# Nanobody substitutions at a helix and strand of a bacterial PAS fold-4 domain

A tryptophan, set in a helix among small nonpolar and charged residues, was the most distinctive feature of the site examined on this bacterial PAS fold-4 domain-containing protein. Neighbouring strands and a short loop completed the surface, and the binder was a 123-residue nanobody (VHH). All structures and binding outcomes reported here were predicted by computation, and none came from an assay.

Target sequence: MVDEVTLRAVLDSLPEEIVLVGPDHVIRYMNRFAKEQYAKEGGEALVGRSIFDCHNERSCALIREAWARLVAGEDETLMSENEKRRLYLRAVRDPQGRLLGYYEWYERLTPRGQPPASPEGGPKAL

Starting nanobody sequence: QVQLVESGGGLVQAGGSLRLSCAASGSIFNIVQMGWYRQAPGKERELVAAIVDGIVILYADSVKGRFTISRDNAKNTVYLQMNSLKPEDTAVYYCNFALLRERGGTLYVEGYWGKGTPVTVSS

A model of the two together, with the target as the first chain:
């Protein structure tokens, strides 16, 4: 059985930001990557703040629309997309299916015909 | 226990109007969302209109300017006024309420759905 310390360490080791927001729209957790990414905006001090105090009006509207779809039962809702990434809102549910909140998820889009520069991510394995 | 009952559906000519109602009964506390969804045969359920967090109103692009969502908080009732109806609006319309709950210090949302009310718009 894995403990909470180890689970947090897994999240902190991700090369992606994780910002967990409760169903009251309050930021409940930020992993290490997220705290570093948003250091100038307050980093760890953002925990306990409303997500809507951290976004402009247009972004708040997108979050509310995506949230409404998660509340209705979707597990993931696309909020925005550009040529480099897609931004989703993803539901966090317990084993009984209760909606505990959400997090933002960025999907990096590979440029057409070009893999990432990392040699470790080179040839596709089958 | 929460129960949702839709009413107001039926058959109507294109260009006509219908008003849908959805009344919630039971343990109705901390409503965070009320809304209307629809599902046409062979299609996925889609959002039509919602009141989110009590302050933001959303509409699907296909219904903007024709449909109006409203509520009566004293009756725990949400309405959908549908004007200028088109054959493309033919669907079963579902009411949805979402309530904020707490258990053991953990907040969560619990959603409830009505059985649906059919709307048919003839050309």
């Amino acid at each position: 059985m894995v403990d909470e310390v180890t689970l947090r360490a897994v999240l902190d080791s991700l090369p992606e930001e994780i910002v967990l927001v409760g169903p009251d729209h309050v930021i409940r957790y930020m992993n290490r990557f997220a705290k570093e990414q948003y250091a100038k905006e307050g980093g760890e001090a953002l925990v306990g703040r409303s997500i809507f105090d951290c976004h402009n009006e247009r972004s708040c509207a997108l979050i509310r629309e995506a949230w409404a779809r998660l509340v209705a039962g979707e597990d993931e809702t696309l909020m925005s997309e550009n040529e480099k990434r897609r931004l989703y809102l993803r539901a966090v549910r317990d084993p009984q299916g209760r909606l505990l909140g959400y997090y933002e998820w960025y999907e990096r889009l590979t440029p057409r015909g070009q893999p990432p520069a990392s040699p470790e991510g080179g040839p596709k394995a089958l | 226990q929460v129960q949702l009952v839709e009413s107001g559906g039926g058959l109507v000519q294109a260009g006509g109007s219908l008003r849908l109602s959805c009344a919630a009964s039971g343990s109705i506390f901390n409503i965070v969302q009320m809304g209307w969804y629809r599902q046409a045969p062979g299609k996925e359920r889609e959002l039509v209109a919602a009141i989110v967090d009590g302050i933001v109103i959303l509409y699907a692009d296909s219904v903007k300017g024709r449909f109006t969502i409203s509520r009566d908080n004293a009756k725990n009732t949400v309405y959908l006024q549908m004007n200028s109806l088109k054959p493309e609006d033919t669907a079963v319309y579902y009411c949805n309420f979402a309530l904020l709950r707490e258990r053991g210090g953990t907040l969560y949302v619990e959603g409830y759905w009505g059985k649906g009310t059919p709307v048919t718009v003839s050309s």

Numbering is sequential along each chain and follows no antibody scheme. The nanobody's CDR1, CDR2 and framework lay against the target helix spanning Arg64 to Ala72, which includes Trp67. CDR3 reached the target's Pro23–Asp24 loop and Arg98–Leu100 strand. Each design was made from, and compared with, the best one so far, called the parent.

## CDR2 on the helix and CDR3 beside the strand

In predicted binding, L58F was neither a gain nor a loss. Leucine and phenylalanine at this CDR2 position both packed against the target's Glu65. The binder's Ile57 replaced its Val56 against target Arg64, and its Asp53 lost a hydrogen bond to target His25. The larger ring brought no evident benefit and was not retained.

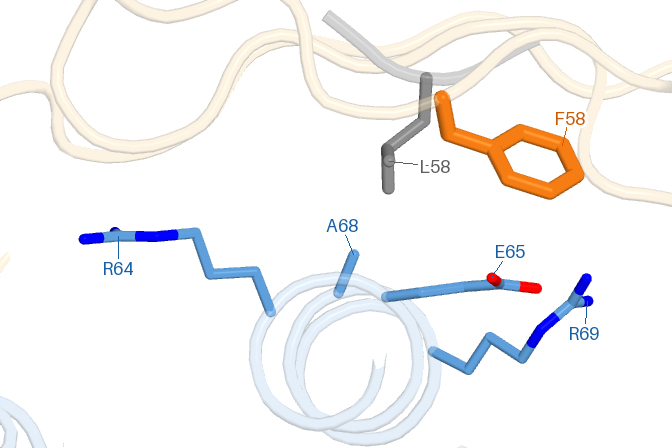
L58F near target Arg64, Glu65, Ala68 and Arg69, with the old side chain in gray, the new one in orange and target residues in blue. Here and below, any dashes link polar atoms that lie close in one sampled model; the text counts only contacts that most of the models share.

The R103H substitution left the modelled grip as it was. Arg103 in CDR3 had sat near the target's Arg98, a pairing of like charges, whereas histidine made no stable contact. Any repulsion was probably weak, as is common between flexible, solvated side chains, and the parent was kept.

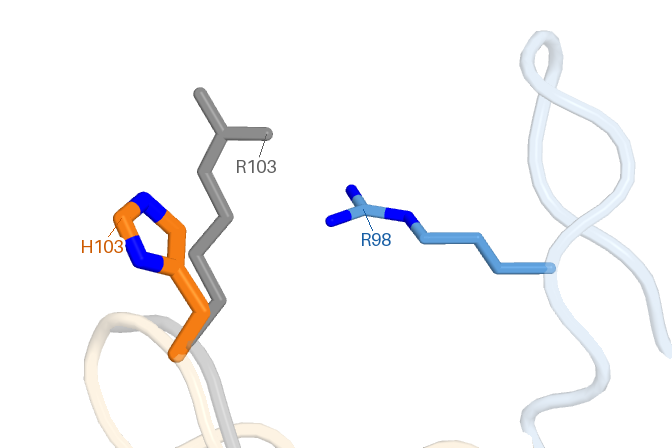
R103H beside target Arg98.

With T106P, the binder was expected to bind about as tightly as before. Threonine and proline both only grazed the target's Leu100. This part of CDR3 apparently tolerated a more rigid backbone without profiting from it, and Thr106 stayed.

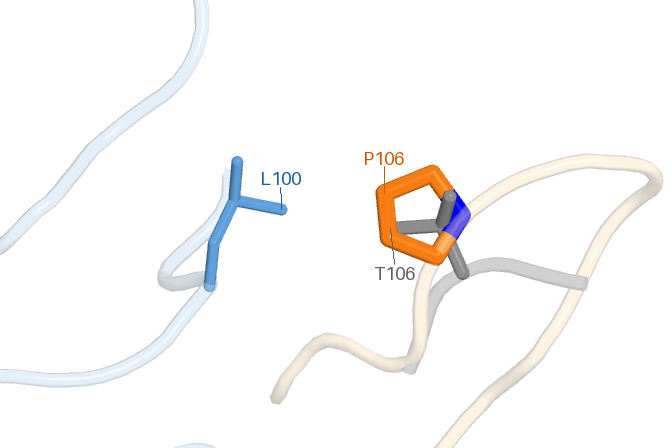
T106P beside target Leu100.

## The Val71–Ala72 patch and Trp67

The design carrying Q33L was predicted to outbind the parent. Gln33 in CDR1 had packed against target Ala68 and Val71 and hydrogen-bonded to the Ala68 backbone, while leucine lay on Val71 and Ala72. The binder's Val32 gained contact with Val71, its Leu47 reached Ala72, and its Tyr37 exchanged packing on Ala72 for a hydrogen bond to that residue's backbone.

Removing the polar amide may have let the neighbouring residues settle onto this nonpolar patch. The gain came even though binder Asp53 lost its salt bridge to Arg64 and binder Leu58 left Glu65. This design became the parent.

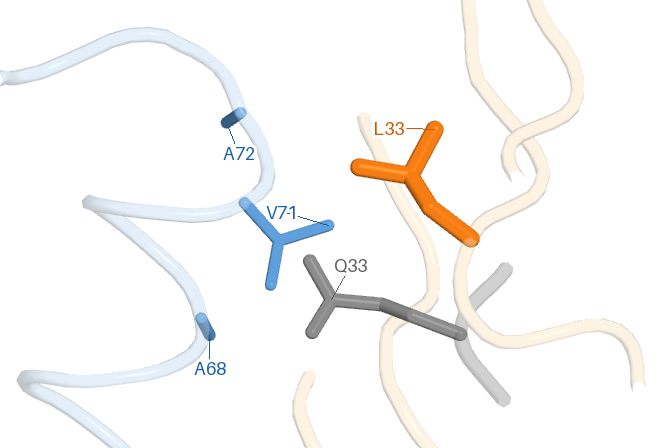
Q33L against target Ala68, Val71 and Ala72.

With V52L/L107I/V109L present, the predicted hold loosened greatly. In CDR2, Val52 had covered target Ala68 and Val71, but leucine met Arg64 and Trp67 instead. In CDR3, Ile107 kept target Pro23 but lost Asp24, and Leu109 added Pro23 and Val71 to its contacts. The binder's Val32 left Val71, its Leu33 left Ala72, and its Asp53 lost a hydrogen bond to Trp67. Crowding by the larger side chains is plausible, although no single substitution could be blamed. The design was set aside.

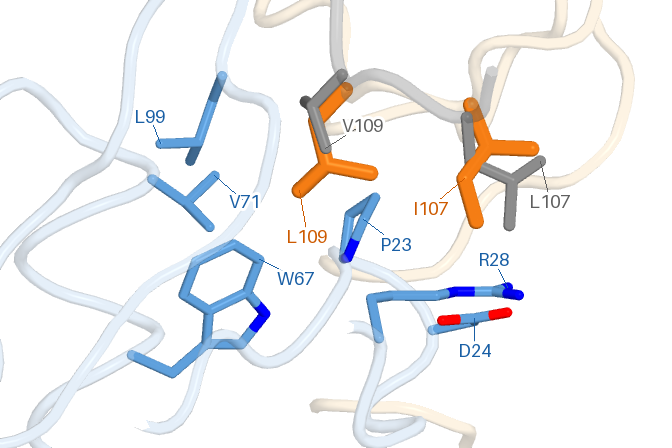
V109L and L107I among target Pro23, Asp24, Trp67, Val71 and Leu99.

In terms of computed binding, V109M was a step backward. Methionine preserved the backbone hydrogen bond and packing that Val109 made with target Leu99, but touched Pro23 in place of Trp67. The binder's Asp53 again lost its bond to Trp67. A compact, branched side chain seemed to fit between helix and strand better than a long one, and valine was retained.

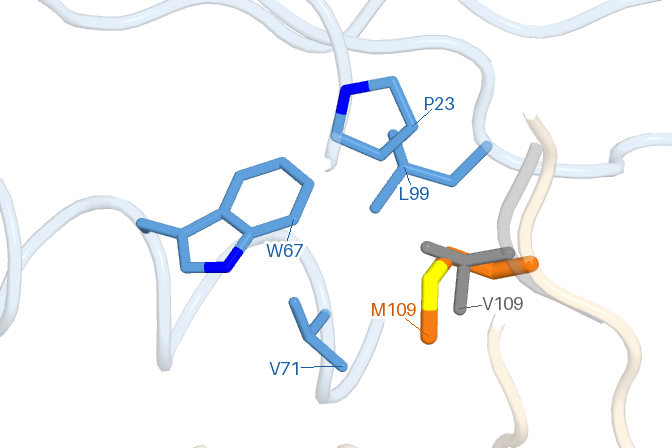
V109M among target Pro23, Trp67, Val71 and Leu99.

## The helix face and His25

Shortening a CDR2 side chain with V56A kept the predicted grip essentially unchanged. Valine had packed against target Arg64 and Ala68, whereas alanine only brushed Ala68. The binder's Val52 left Val71 and its Asp53 no longer bonded to Trp67, while its Tyr37 regained packing on Ala72. These contacts do not explain why the losses cost so little. The parent stood.

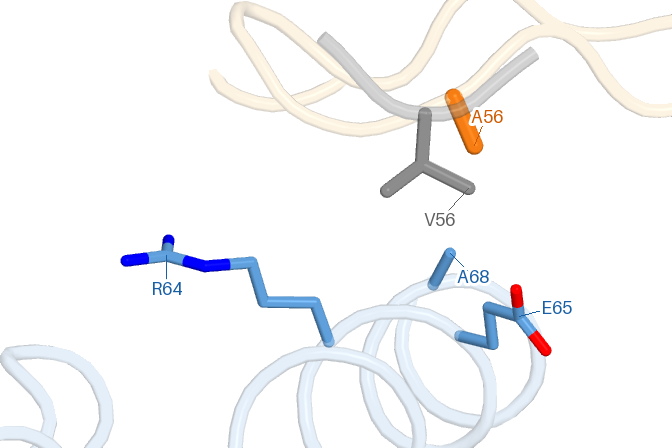
V56A near target Arg64, Glu65 and Ala68.

With L33W/D53E/L107I, the binder was expected to bind less tightly. Trp33 covered target Val71 and Ala72 as leucine had. Glu53 kept the hydrogen bonds to target His25 and Trp67, packed against His25 and formed a salt bridge with Arg64, while Ile107 lost Asp24. The binder's Val32 and Val52 came off Val71, and its Leu47 came off Ala72. The bulky indole may have held these neighbours away from the helix, but it was not tested alone. None of the substitutions was kept.

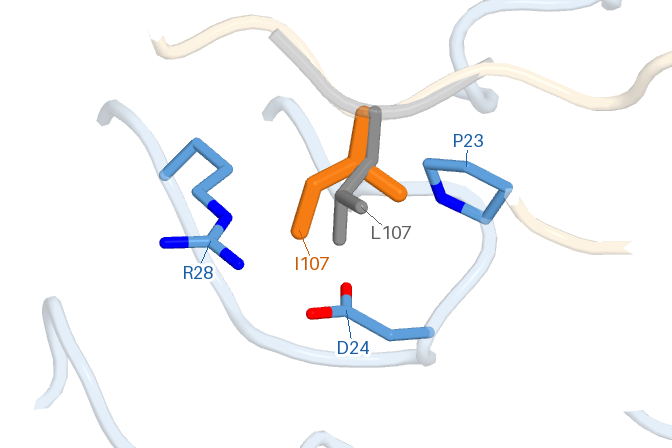
L107I near target Pro23, Asp24 and Arg28.

The V32Y/I55V/L100Y design was predicted to fall far below the parent and was discarded. Tyr32 added target Trp67 to its Val71 contact, and Val55 lost the packing that isoleucine had made with Arg64. The binder's Tyr100 still lay on Pro23 and now hydrogen-bonded to the Pro23 backbone and to Trp67. However, binder Asp53 lost Trp67, Val52 lost Val71 and Leu47 lost Ala72. The added rings may have made their new contacts at the expense of the overall fit.

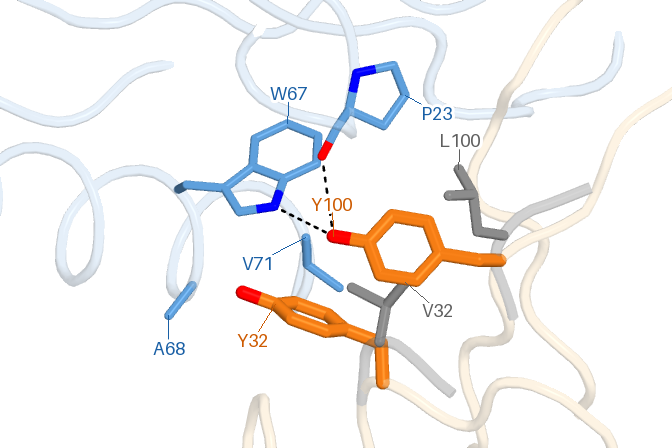
V32Y and L100Y around target Pro23, Trp67, Ala68 and Val71.

When L33G/D53E/I57T was introduced, the modelled hold tightened. Gly33 gave up leucine's packing on target Val71 and Ala72, and Glu53 maintained the hydrogen bonds to His25 and Trp67. Neither isoleucine nor threonine at binder position 57 made a lasting contact, and the only addition was binder Val56 against Glu65.

The contacts do not readily explain the gain. Glycine may have left more room for the helix, or the longer glutamate may have reached its partners with less strain, but the effects were not separated. All three substitutions passed into the new parent.

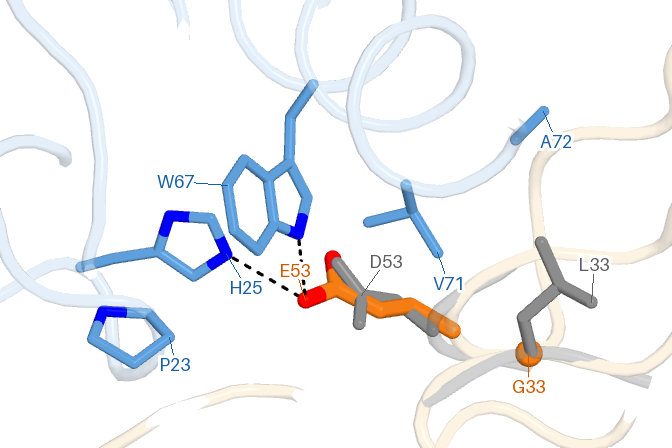
D53E and L33G with target Pro23, His25, Trp67, Val71 and Ala72.

## Arg69, the Pro23 loop and the Arg98 strand

In predicted binding, E53P/L58K/L107M was a large step backward. Proline could not make the hydrogen bonds of Glu53 to target His25 and Trp67. Lys58 replaced leucine's packing on Ala68 and Arg69 with a positive charge near Arg69, while Met107 kept Pro23 and Asp24. The binder shifted on the target and lost packing on Val71 and Ala72. Lost hydrogen bonds and charge repulsion were both likely contributors, and the parent was kept.

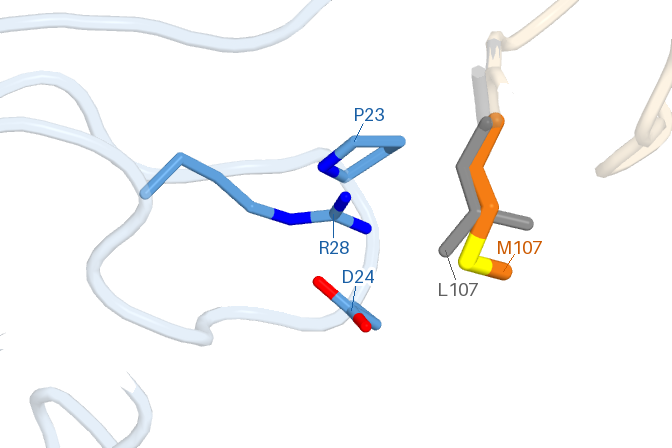
L107M near target Pro23, Asp24 and Arg28.

Altering CDR3 with L107R/Y108L/V109T loosened the computed grip. Arg107 formed a salt bridge with target Asp24 but also approached the positive Arg28. Leu108 kept tyrosine's contact with Arg98 and added the target's Leu100. Thr109 retained the backbone bond to Leu99 but no longer packed against Trp67 or Leu99, plausibly because its hydroxyl suited that nonpolar space poorly. A new salt bridge from binder Glu53 to Arg64 did not rescue the design, which was dropped.

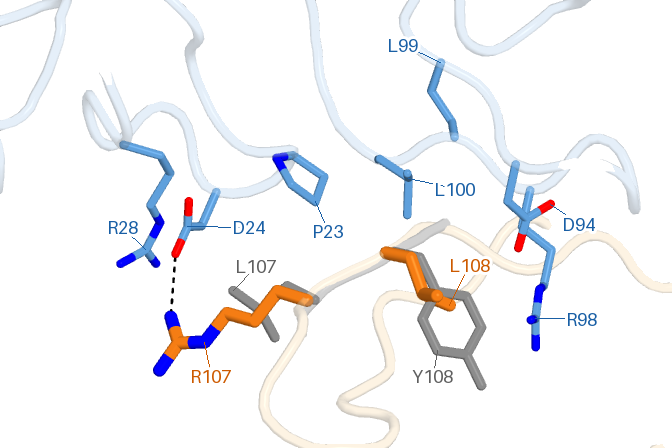
L107R and Y108L near target Pro23, Asp24, Arg28, Arg98 and Leu100.

With L58M/L100N/Y108I, weaker binding was expected, so the parent remained. Met58 preserved the packing on target Ala68 and Arg69, and Ile108 contacted Arg98 and the target's Leu100. The binder's Asn100 scarcely reached Pro23, which leucine had covered. Losing this nonpolar contact was a possible cause, although the tyrosine ring at position 108 was removed at the same time.

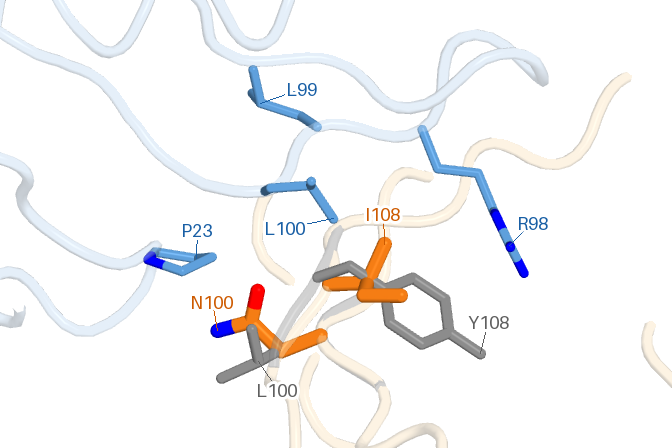
Y108I and L100N near target Pro23, Arg98, Leu99 and Leu100.

The design containing V56L/L58K/L100E was predicted to underperform the parent by a wide margin and was not carried forward. Leu56 kept target Arg64 but lost Glu65 and Ala68. Lys58 again traded packing for a like charge near Arg69. The binder's Glu100 only skimmed Pro23 and the acidic Asp24. Each substitution removed packing, and the new charges probably added to the cost.

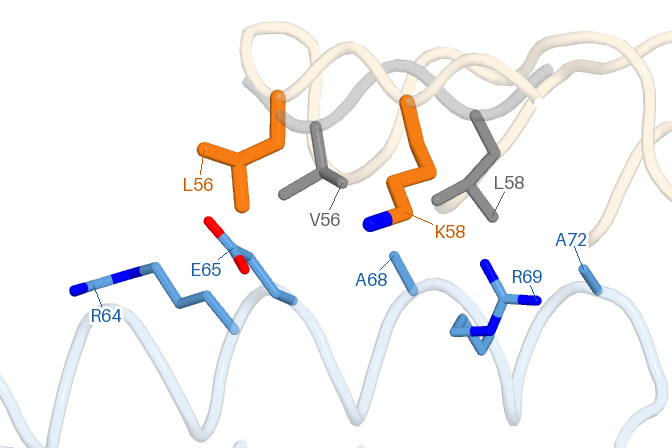
V56L and L58K along target Arg64, Glu65, Ala68, Arg69 and Ala72.

With V52A/R103K/L107I in place, the predicted hold weakened. Ala52 kept target Ala68 but fell short of Val71, which the binder's Val32 also left. Lys103 made no stable contact where arginine had approached Arg98, and Ile107 again lost Asp24. Since position 103 had tolerated histidine, the reduced packing at 52 and 107 was the likelier explanation. The parent was retained.

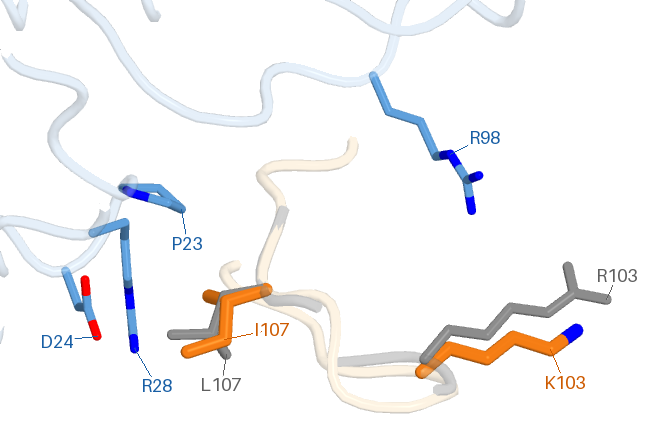
L107I and R103K near target Pro23, Asp24, Arg28 and Arg98.

## CDR2 beside Arg64 and Arg69

In modelled binding, L58Q was level with the parent and was not adopted. Glutamine lost the packing on target Ala68 and Arg69, and the binder's Val32 and Val56 also lost helix contacts. Its Ile55 gained Glu65 and Ala68, and its Thr57 reached Ala68, which may have compensated. This suggested that lost packing at position 58 did not alone explain the lysine designs.

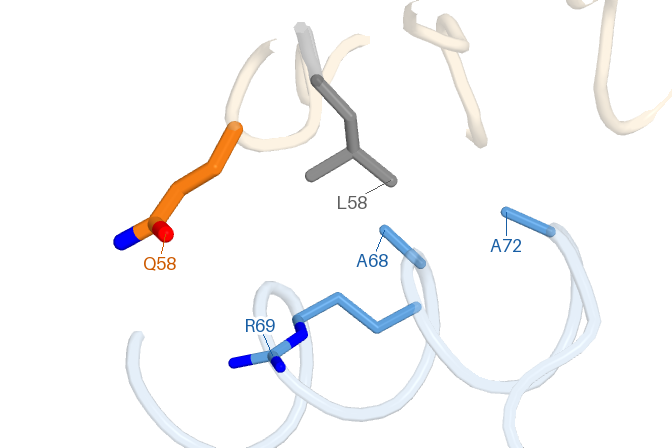
L58Q near target Ala68, Arg69 and Ala72.

The I55N substitution left the predicted grip about the same. Isoleucine had made only marginal contact with target Arg64, and asparagine made no persistent contact. Binder Glu53 added packing on Trp67, and Glu110 on Arg98, without evident benefit. Position 55 appeared peripheral, and the parent was kept.

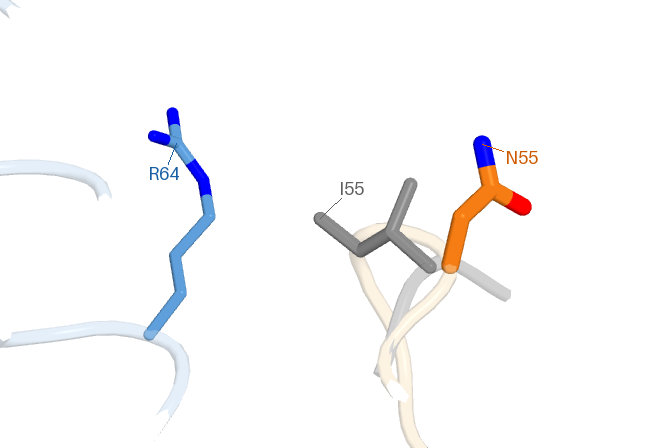
I55N beside target Arg64.

## The interface as a whole

The best design overall came from L33G/D53E/I57T and differed from the starting nanobody by Q33G/D53E/I57T. It was predicted to bind far better than the start, with a confidently modelled interface.

Final nanobody sequence: QVQLVESGGGLVQAGGSLRLSCAASGSIFNIVGMGWYRQAPGKERELVAAIVEGIVTLYADSVKGRFTISRDNAKNTVYLQMNSLKPEDTAVYYCNFALLRERGGTLYVEGYWGKGTPVTVSS

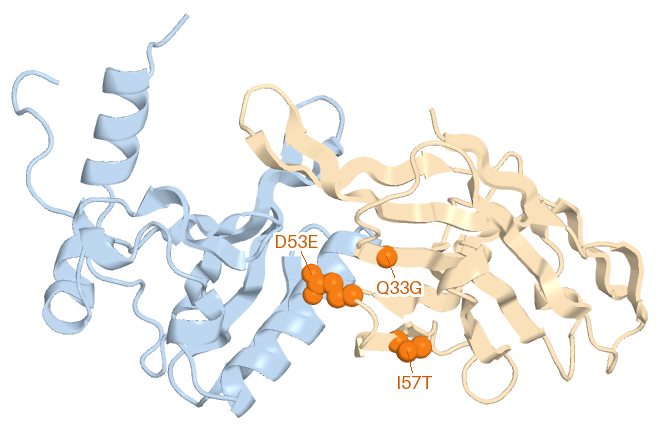
The final complex, with the target in pale blue, the binder in pale orange and the side chains that differ from the start as orange spheres.

The predictions favored close nonpolar coverage of the target's Ala68, Val71 and Ala72 by binder Val32, Leu47 and Val52, with Tyr37 bonded to the Ala72 backbone. Leucine or glycine at binder position 33 suited this arrangement, and an acidic residue at 53 hydrogen-bonded to target His25 and Trp67.

In CDR3, the predictions favored compact Val109 against target Trp67 and Leu99, with its backbone paired to Leu99. The binder's Leu100 and Leu107 covered Pro23, while its Tyr108 packed against Arg98 and its Glu110 formed a salt bridge there. Binder positions 55, 56, 58, 103 and 106 each tolerated at least one single substitution.

Methionine at binder position 109 was disfavored on its own. Evidence from combined substitutions also argued against large rings at 32, 33 or 100, a change of size at 52, proline at 53, lysine at 58, polar residues at 100 or 109, and isoleucine at 107. Added salt bridges did not by themselves signal tighter predicted binding, which appeared to depend more on a close fit around the helix.